A protein surface that mixes acidic and basic side chains with exposed hydrocarbon poses a chemical problem: a binder must cover the nonpolar parts while finding partners for the polar groups it takes out of water. The target here, an acyl carrier protein from Aquimarina, presented such a surface across its helices and loops, and the binder was a nanobody. All structures were generated by a model, and all effects on binding were predicted from them rather than measured.

Target sequence: MENLLDEIAEIIAPIAECDIADVTPDVNLPNTLGVDSLRGLEIMVMIERKFKVKLSEERLQEMTTPKRIANMITEQL

Starting nanobody: QVQLQESGGGLVQPGGSLRLSCAASGSTSSIQNMGWYRQPPGKQREWVATIINGKIKEYADSVKGRFAISRDNAKNTVYLQMNDLKPEDTAVYYCNAETKSGDSWGQGTQVTVSS

Predicted complex (target, then binder):
Amino acid sequence: MENLLDEIAEIIAPIAECDIADVTPDVNLPNTLGVDSLRGLEIMVMIERKFKVKLSEERLQEMTTPKRIANMITEQL
Amino acid sequence: QVQLQESGGGLVQPGGSLRLSCAASGSTSSIQNMGWYRQPPGKQREWVATIINGKIKEYADSVKGRFAISRDNAKNTVYLQMNDLKPEDTAVYYCNAETKSGDSWGQGTQVTVSS
Repeated sequence: MENLLDEIAEIIAPIAECDIADVTPDVNLPNTLGVDSLRGLEIMVMIERKFKVKLSEERLQEMTTPKRIANMITEQL
Repeated sequence: QVQLQESGGGLVQPGGSLRLSCAASGSTSSIQNMGWYRQPPGKQREWVATIINGKIKEYADSVKGRFAISRDNAKNTVYLQMNDLKPEDTAVYYCNAETKSGDSWGQGTQVTVSS
């Protein structure tokens, strides 16, 4: 996978314990995929590590969809 | 408030090309992402392409290599160049603008790919 949304989905699917095909750009992570605060933090750590970016823990609530995560990443590029 | 106006749809034969335009007006400085969705007949609206933070272009797998999204910042206009069109591309195409407070949508433009 070569694009940002695909790379984000590869991180989310194993942590959310869902099929990668269900990690669509607009899917609601807490409401549809059941991502709680702990798994949201795990996703944030993996994103920071993969993309070499800093994400604030206070912004965890903004991580509602893969596109929102992509916004947070691209703000630091 | 952001207002969006699509244009450029029409009837085209398989293998043909179309270029869609979406002009944004209003509070355009609040836009984080602009992109395109489509609604095929009898199906739910599906994502096609997005320019994320005006920097990163992303495409659905079904259109990669055939569609290209671009932006003219001076005109606040986003384009979708659609090449090698297939009957499966037949849909109403919607422009989308995302802000932190919500989304704005155009009224849609019909693209029909048929012999």

Residues are numbered sequentially along each chain, without an antibody numbering scheme. In the first binding loop, CDR1, the nanobody's Gln32 and Asn33 hydrogen-bonded to target Arg68 and Asn71, respectively. In CDR2, Ile52 lay against target Leu5, Ala70 and Asn71, and Glu58 met the target's N-terminal segment. In CDR3, Glu98 formed a salt bridge with target Lys67. Each design was made from, and compared with, the best design up to that point, called the parent.

## Design 1: position 33

Mutation of asparagine 33 to serine was assessed, and the binder was predicted to underperform the parent. Asn33 had hydrogen-bonded to target Asn71. The shorter serine may have been unable to reach that partner, although the variant could not be placed on the target with confidence. The starting design remained the parent.

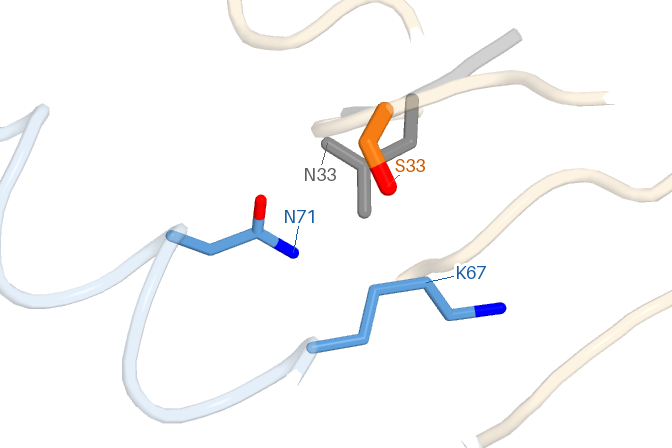
Asparagine 33 (gray) to serine (orange), with target Lys67 and Asn71 in blue. Each close-up shows one of several predicted models, with close polar atoms joined by dashes; the text counts only contacts that most of the models share.

## Design 2: position 102

In silico, the affinity of the glycine 102 to arginine variant improved over the parent. Neither residue made a steady contact with the target from this CDR3 position, so the contacts did not explain the gain. Arg102 was carried forward.

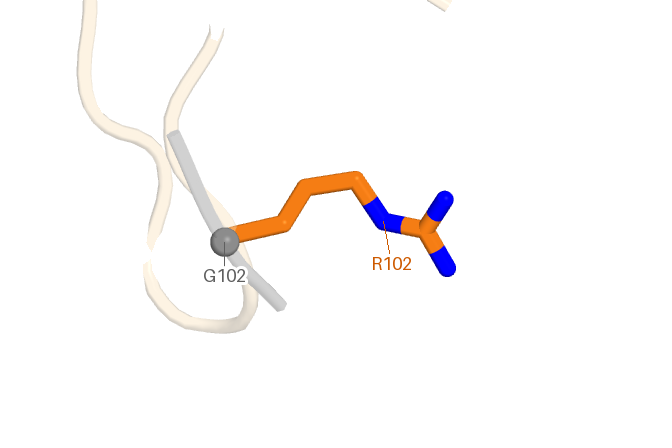
Glycine 102 to arginine, with no target residue near enough to draw.

## Design 3: position 33

Predicted binding after mutation of asparagine 33 to serine, now alongside Arg102, was far worse than that of the parent. Again the amide that bonded to target Asn71 was removed, and again no reliable complex emerged. Serine was thus disfavored in both backgrounds.

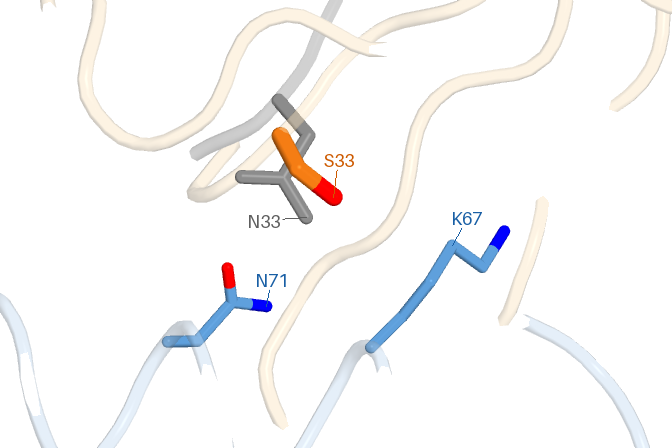
Asparagine 33 to serine, beside target Lys67 and Asn71.

## Design 4: positions 52, 96 and 103

Taken together, isoleucine 52 to valine, asparagine 96 to glutamine and aspartate 103 to valine were a large predicted setback. Ile52 had rested on target Leu5, Ala70 and Asn71, whereas Asn96 only grazed target Lys67 and Asp103 had no steady partner. Valine, one carbon smaller than isoleucine, may have covered the patch less well, but the pose was uncertain and no mutation was isolated.

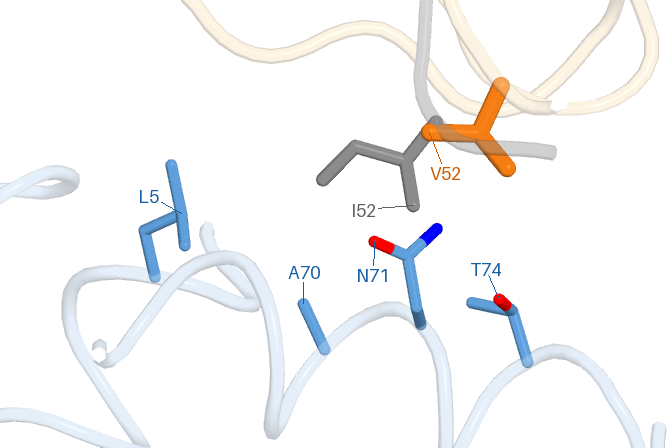
Isoleucine 52 to valine, overlaid on the parent's pose, with target Leu5, Ala70, Asn71 and Thr74.

## Design 5: position 32

When glutamine 32 to asparagine was assessed, the modelled binder fell far short of the parent. Gln32 had hydrogen-bonded to target Arg68, and the variant found no dependable binding position. Because asparagine keeps the amide but has one methylene fewer, reach probably mattered here.

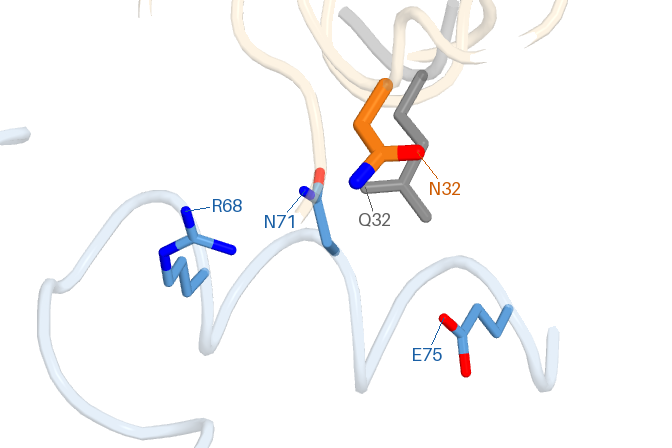
Glutamine 32 to asparagine, with target Arg68, Asn71 and Glu75.

## Design 6: positions 33 and 56

With asparagine 33 to arginine and isoleucine 56 to threonine, computed affinity declined sharply relative to the parent. Asn33 had bonded to target Asn71, while Ile56 only brushed target Met1, Leu4 and Thr74. A bulky cation may have been unwelcome near target Lys67 and Arg68, but there was no trustworthy structure to confirm this or to exclude a role for the threonine.

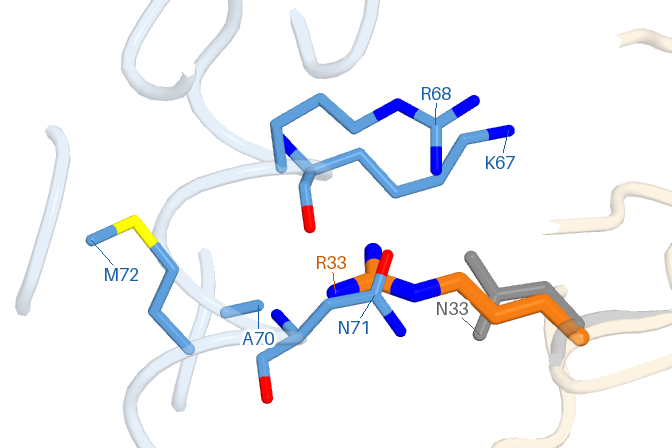
Asparagine 33 to arginine, overlaid on the parent's pose, near target Lys67, Arg68 and Asn71.

## Design 7: positions 33, 55 and 100

After asparagine 33 to serine, lysine 55 to valine and lysine 100 to arginine, binding was expected to be far worse than the parent's. In the parent, Asn33 bonded to target Asn71, Lys55 bonded to the backbone of target Thr74, and Lys100 lightly touched target Arg68. The new contacts could not be established. Serine 33 had been harmful alone and could have accounted for the loss, so little was learned about its companions.

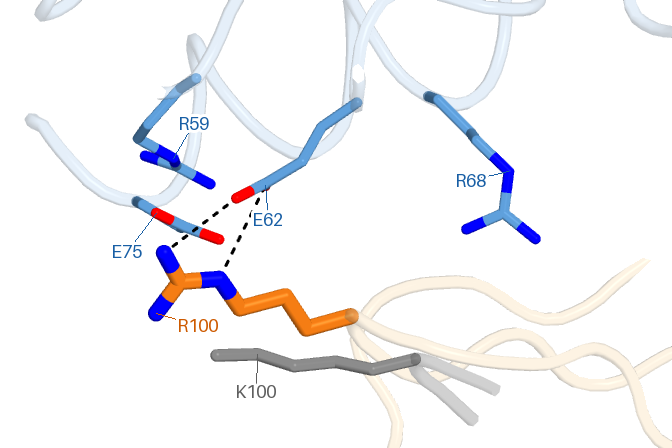
Lysine 100 to arginine, with target Arg59, Glu62, Arg68 and Glu75.

## Design 8: positions 32, 56 and 100

The prediction for glutamine 32 to tyrosine, isoleucine 56 to tyrosine and lysine 100 to glutamine was a major setback. The mutations replaced the amide bonded to target Arg68 and two side chains with only glancing contacts. Losing that bond or accommodating two rings could have been costly, but the complex was too uncertain to distinguish these explanations.

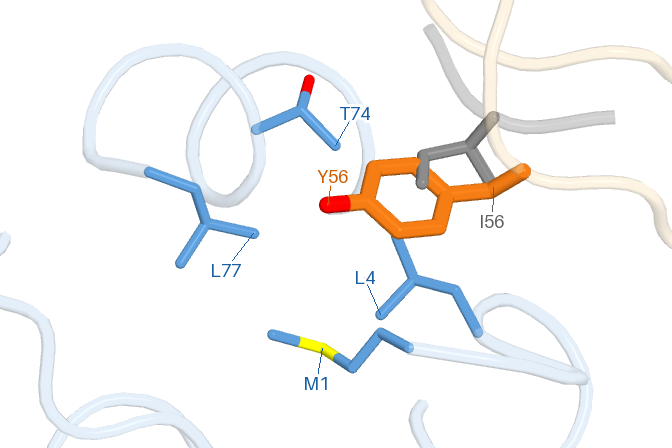
Isoleucine 56 to tyrosine, with target Met1, Leu4, Thr74 and Leu77.

## Design 9: positions 56, 96 and 99

Isoleucine 56 to tryptophan, asparagine 96 to tyrosine and threonine 99 to glutamine were assessed together, and the binder was predicted to underperform the parent greatly. Ile56 and Asn96 had made marginal contacts, and Thr99 had used its backbone to bond to target Arg68. All three replacements were larger, which suggested crowding, though no convincing pose was obtained.

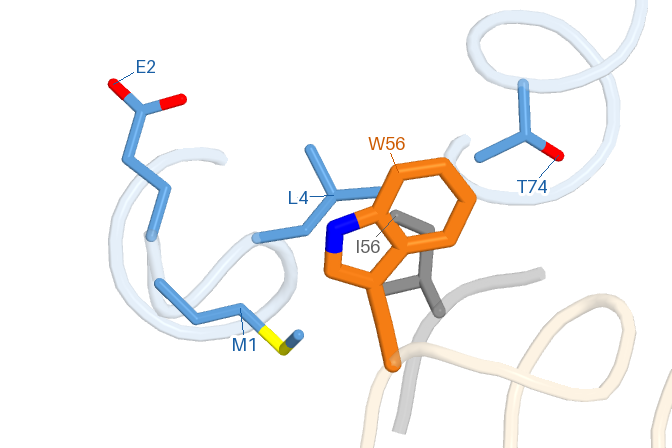
Isoleucine 56 to tryptophan, with target Met1, Glu2, Leu4 and Thr74.

## Design 10: position 98

In silico, the affinity of the glutamate 98 to glutamine variant fell far below the parent's. Glu98 had formed a salt bridge with target Lys67 while lying near the like charge of target Asp26. Glutamine preserved the size but removed the charge, and the binder no longer adopted a well-defined pose. The attraction to the lysine apparently outweighed any repulsion from the aspartate.

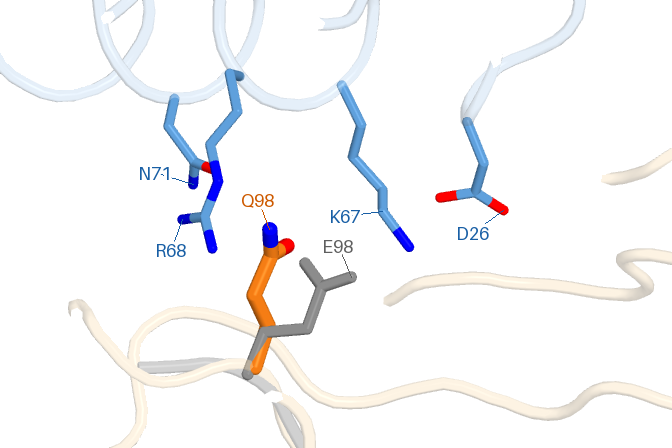
Glutamate 98 to glutamine, overlaid on the parent's pose, with target Asp26, Lys67, Arg68 and Asn71.

## Design 11: positions 28, 98 and 103

Modelled binding after threonine 28 to valine, glutamate 98 to aspartate and aspartate 103 to glutamate was far worse than that of the parent. Of the original residues, only Glu98 had a steady partner, target Lys67. Shortening it may have strained the salt bridge, although the variant's placement was unreliable and the other mutations may have contributed.

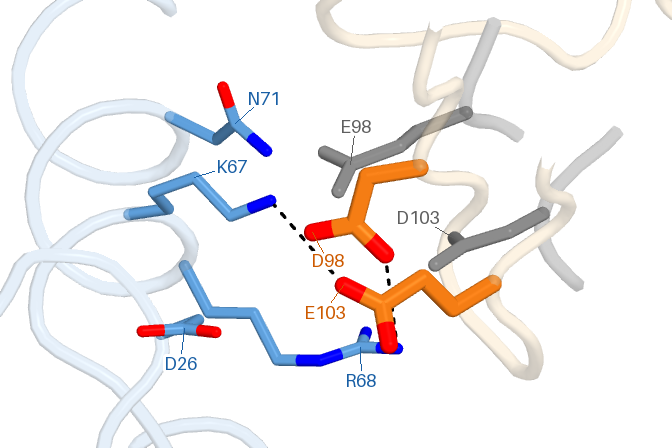
Glutamate 98 to aspartate and aspartate 103 to glutamate, near target Asp26, Lys67 and Arg68.

## Design 12: positions 56 and 58

Isoleucine 56 to leucine with glutamate 58 to aspartate amounted to a large computed setback. Ile56 had made little contact, but Glu58 had lain along target Asn3, Leu4 and Leu5 and bonded to the backbone of both leucines. Backbone groups have little freedom to move toward a shorter side chain, so aspartate may have fallen short. No credible complex was available to check this.

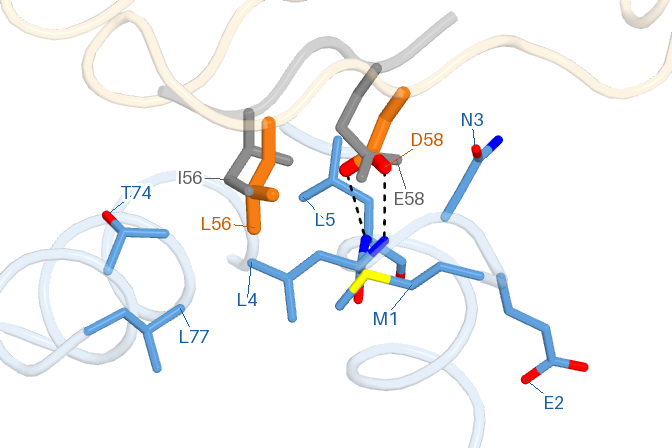
Glutamate 58 to aspartate and isoleucine 56 to leucine, near target Met1 through Leu5 and Thr74.

## Design 13: positions 58, 100 and 101

On assessment of glutamate 58 to glutamine, lysine 100 to arginine and serine 101 to threonine, the binder was predicted to outperform the parent by a wide margin. Gln58 kept the backbone bonds to target Leu4 and Leu5 and added others to target Met1 and Glu2. An amide both donates and accepts hydrogen bonds, whereas a carboxylate only accepts, which probably made glutamine the better match for exposed backbone.

Where Lys100 had merely grazed target Arg68, Arg100 formed salt bridges with target Glu62 and Glu75, despite the nearby positive charge of target Arg59. Position 101 still had no steady contact, and binder Lys55 lost its bond to target Thr74. The credit could not be divided, and all three mutations passed into the new parent.

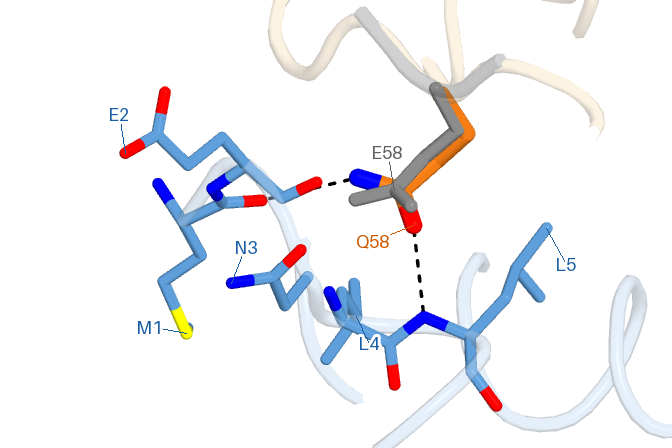
Glutamate 58 to glutamine, with target Met1 through Leu5.

## Design 14: positions 52, 58 and 100

With isoleucine 52 to valine, glutamine 58 to asparagine and arginine 100 to tryptophan, computed affinity dropped steeply from the parent's. The mutations trimmed the side chain covering target Ala70, Asn71 and Thr74, shortened the amide that held the target's N-terminal backbone, and removed the charge paired with target Glu62 and Glu75. Any of these could have explained why no clear binding mode was found.

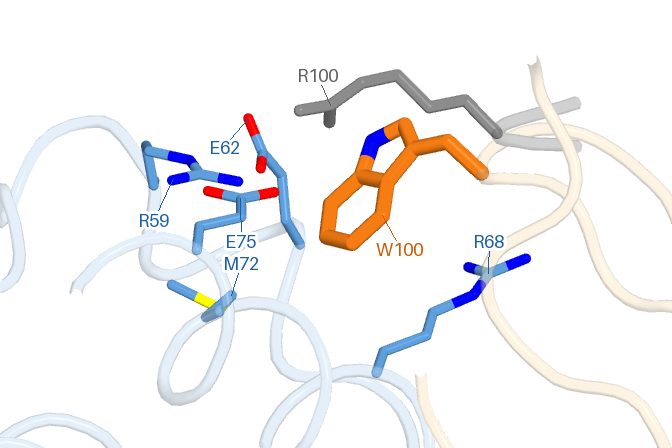
Arginine 100 to tryptophan, near target Arg59, Glu62, Arg68 and Glu75.

## Design 15: positions 52 and 103

Predicted binding after isoleucine 52 to phenylalanine and aspartate 103 to glutamate was far better than that of the parent. Ile52 had covered target Ala70, Asn71 and Thr74, and the broader ring also reached target Leu5 and Lys67. Position 103, previously without a steady contact, gained only proximity to the like charge of target Asp26. Fuller packing by Phe52 was therefore the likelier cause, though it was not tested alone.

Nearby, binder Gln32 exchanged its bond to target Arg68 for bonds to target Asn71 and Glu75, and binder Asn53 lost its bonds to target Asn71. Both mutations were carried forward.

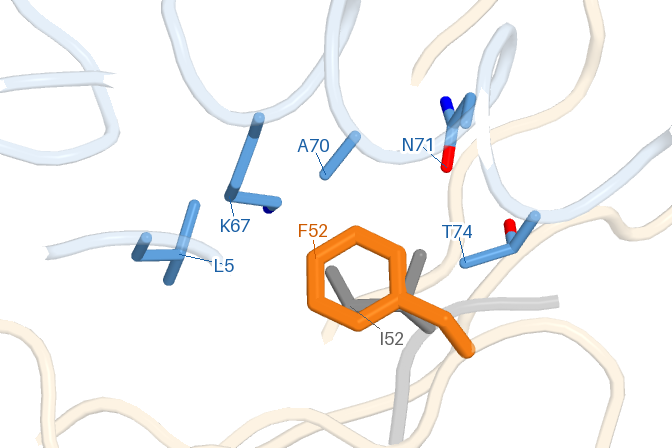
Isoleucine 52 to phenylalanine, with target Leu5, Lys67, Ala70, Asn71 and Thr74.

## Design 16: positions 58 and 99

The computed result of glutamine 58 to phenylalanine and threonine 99 to tyrosine was a severe setback. A phenyl ring could not reproduce the hydrogen bonds from Gln58 to the target's N-terminal backbone, and tyrosine may have disturbed the loop where the Thr99 backbone met target Arg68. With the pose in doubt, neither effect could be singled out.

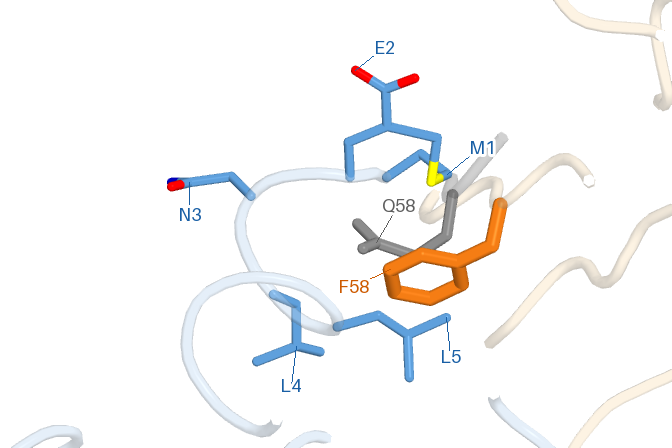
Glutamine 58 to phenylalanine, with target Met1 through Leu5.

## Design 17: positions 33, 57 and 98

Asparagine 33 to alanine, lysine 57 to alanine and glutamate 98 to tyrosine were assessed, and the modelled binder greatly underperformed the parent. Lys57 had only skimmed target Met1 and Glu2. Asn33 and Glu98, however, had both bonded to target Asn71, and Glu98 by now formed salt bridges with target Lys67 and Arg68. Removing these polar groups plausibly explained why the variant could not be placed reliably.

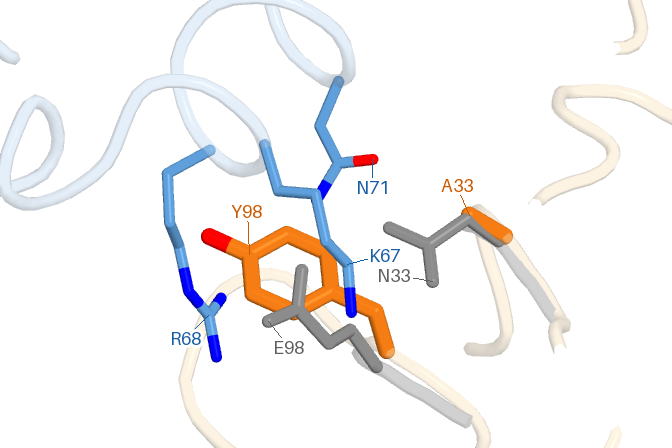
Glutamate 98 to tyrosine and asparagine 33 to alanine, overlaid on the parent's pose, with target Lys67, Arg68 and Asn71.

## Design 18: positions 98, 100 and 101

In silico, affinity after glutamate 98 to aspartate, arginine 100 to lysine and threonine 101 to serine declined relative to the parent. Asp98 kept the salt bridge to target Arg68 but lost the one to target Lys67, which paired with binder Glu103 instead. Lys100 lacked the arginine's salt bridge to target Glu62, and position 101 remained marginal. Binder Arg102 also lost a bond from its backbone to target Arg68. The results suggested that conserving charge was not enough.

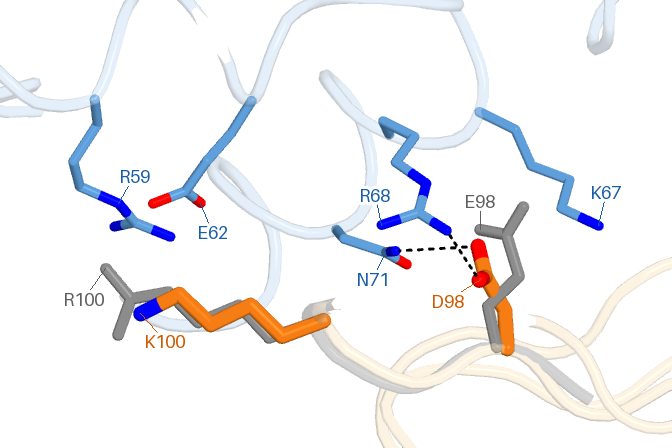
Glutamate 98 to aspartate and arginine 100 to lysine, near target Glu62, Lys67 and Arg68.

## Design 19: position 98

Predicted binding after glutamate 98 to aspartate alone was worse than that of the parent. Asp98 still paired with target Arg68 but gave up the salt bridge to target Lys67 and the hydrogen bond to target Asn71. Again binder Glu103 took up that lysine, and binder Arg102 lost its backbone bond. Removing one methylene was thus sufficient for a predicted loss, probably because only the longer acid reached both basic residues.

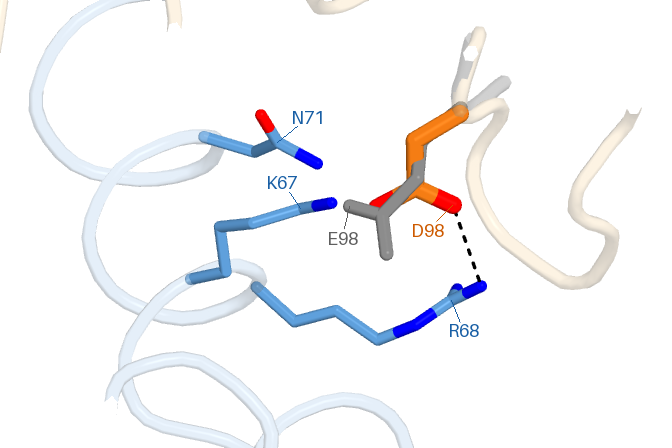
Glutamate 98 to aspartate, with target Lys67, Arg68 and Asn71.

## The resulting interface

Design 15 was the best overall, with a confidently modelled interface and predicted binding far better than that of the starting nanobody. It carried isoleucine 52 to phenylalanine, glutamate 58 to glutamine, lysine 100 to arginine, serine 101 to threonine, glycine 102 to arginine and aspartate 103 to glutamate.

Final nanobody: QVQLQESGGGLVQPGGSLRLSCAASGSTSSIQNMGWYRQPPGKQREWVATIFNGKIKQYADSVKGRFAISRDNAKNTVYLQMNDLKPEDTAVYYCNAETRTRESWGQGTQVTVSS

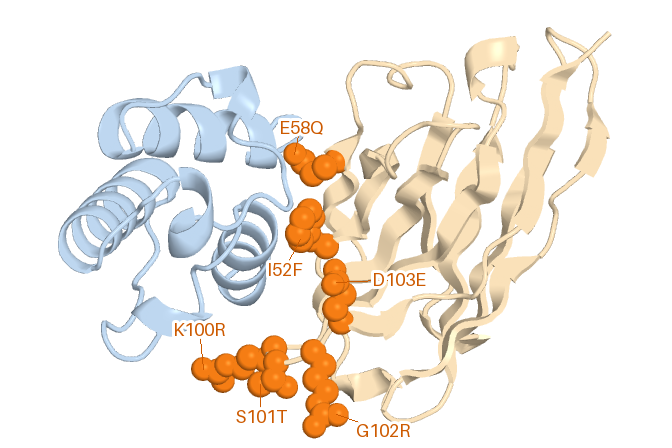
The final complex, with the target in pale blue, the binder in pale orange and the side chains that differ from the start as orange spheres.

Around target Lys67, Arg68 and Asn71, the predictions favored polar side chains of particular length: glutamate at binder position 98, glutamine at 32 and asparagine at 33. Single mutations supported each of these, and also arginine at 102, whose advantage went unexplained.

On the less direct evidence of combined mutations, they favored phenylalanine at 52 to cover the patch around target Leu5 and Ala70, glutamine at 58 to bond to the target's N-terminal backbone, and arginine at 100 to reach target Glu62. Three framework residues, never varied, completed the interface: Tyr37 against target Asp26 and Lys67, Trp47 against target Leu5 and Pro25, and Lys64 paired with target Asp6.

The predictions disfavored neutralizing position 98 and every design that shortened the side chain at 32, 33, 52, 58 or 98. Added aromatic bulk accompanied a gain only at 52, so the favored binder placed its new ring on the nonpolar patch and kept full-length amides and charges facing the target's polar groups.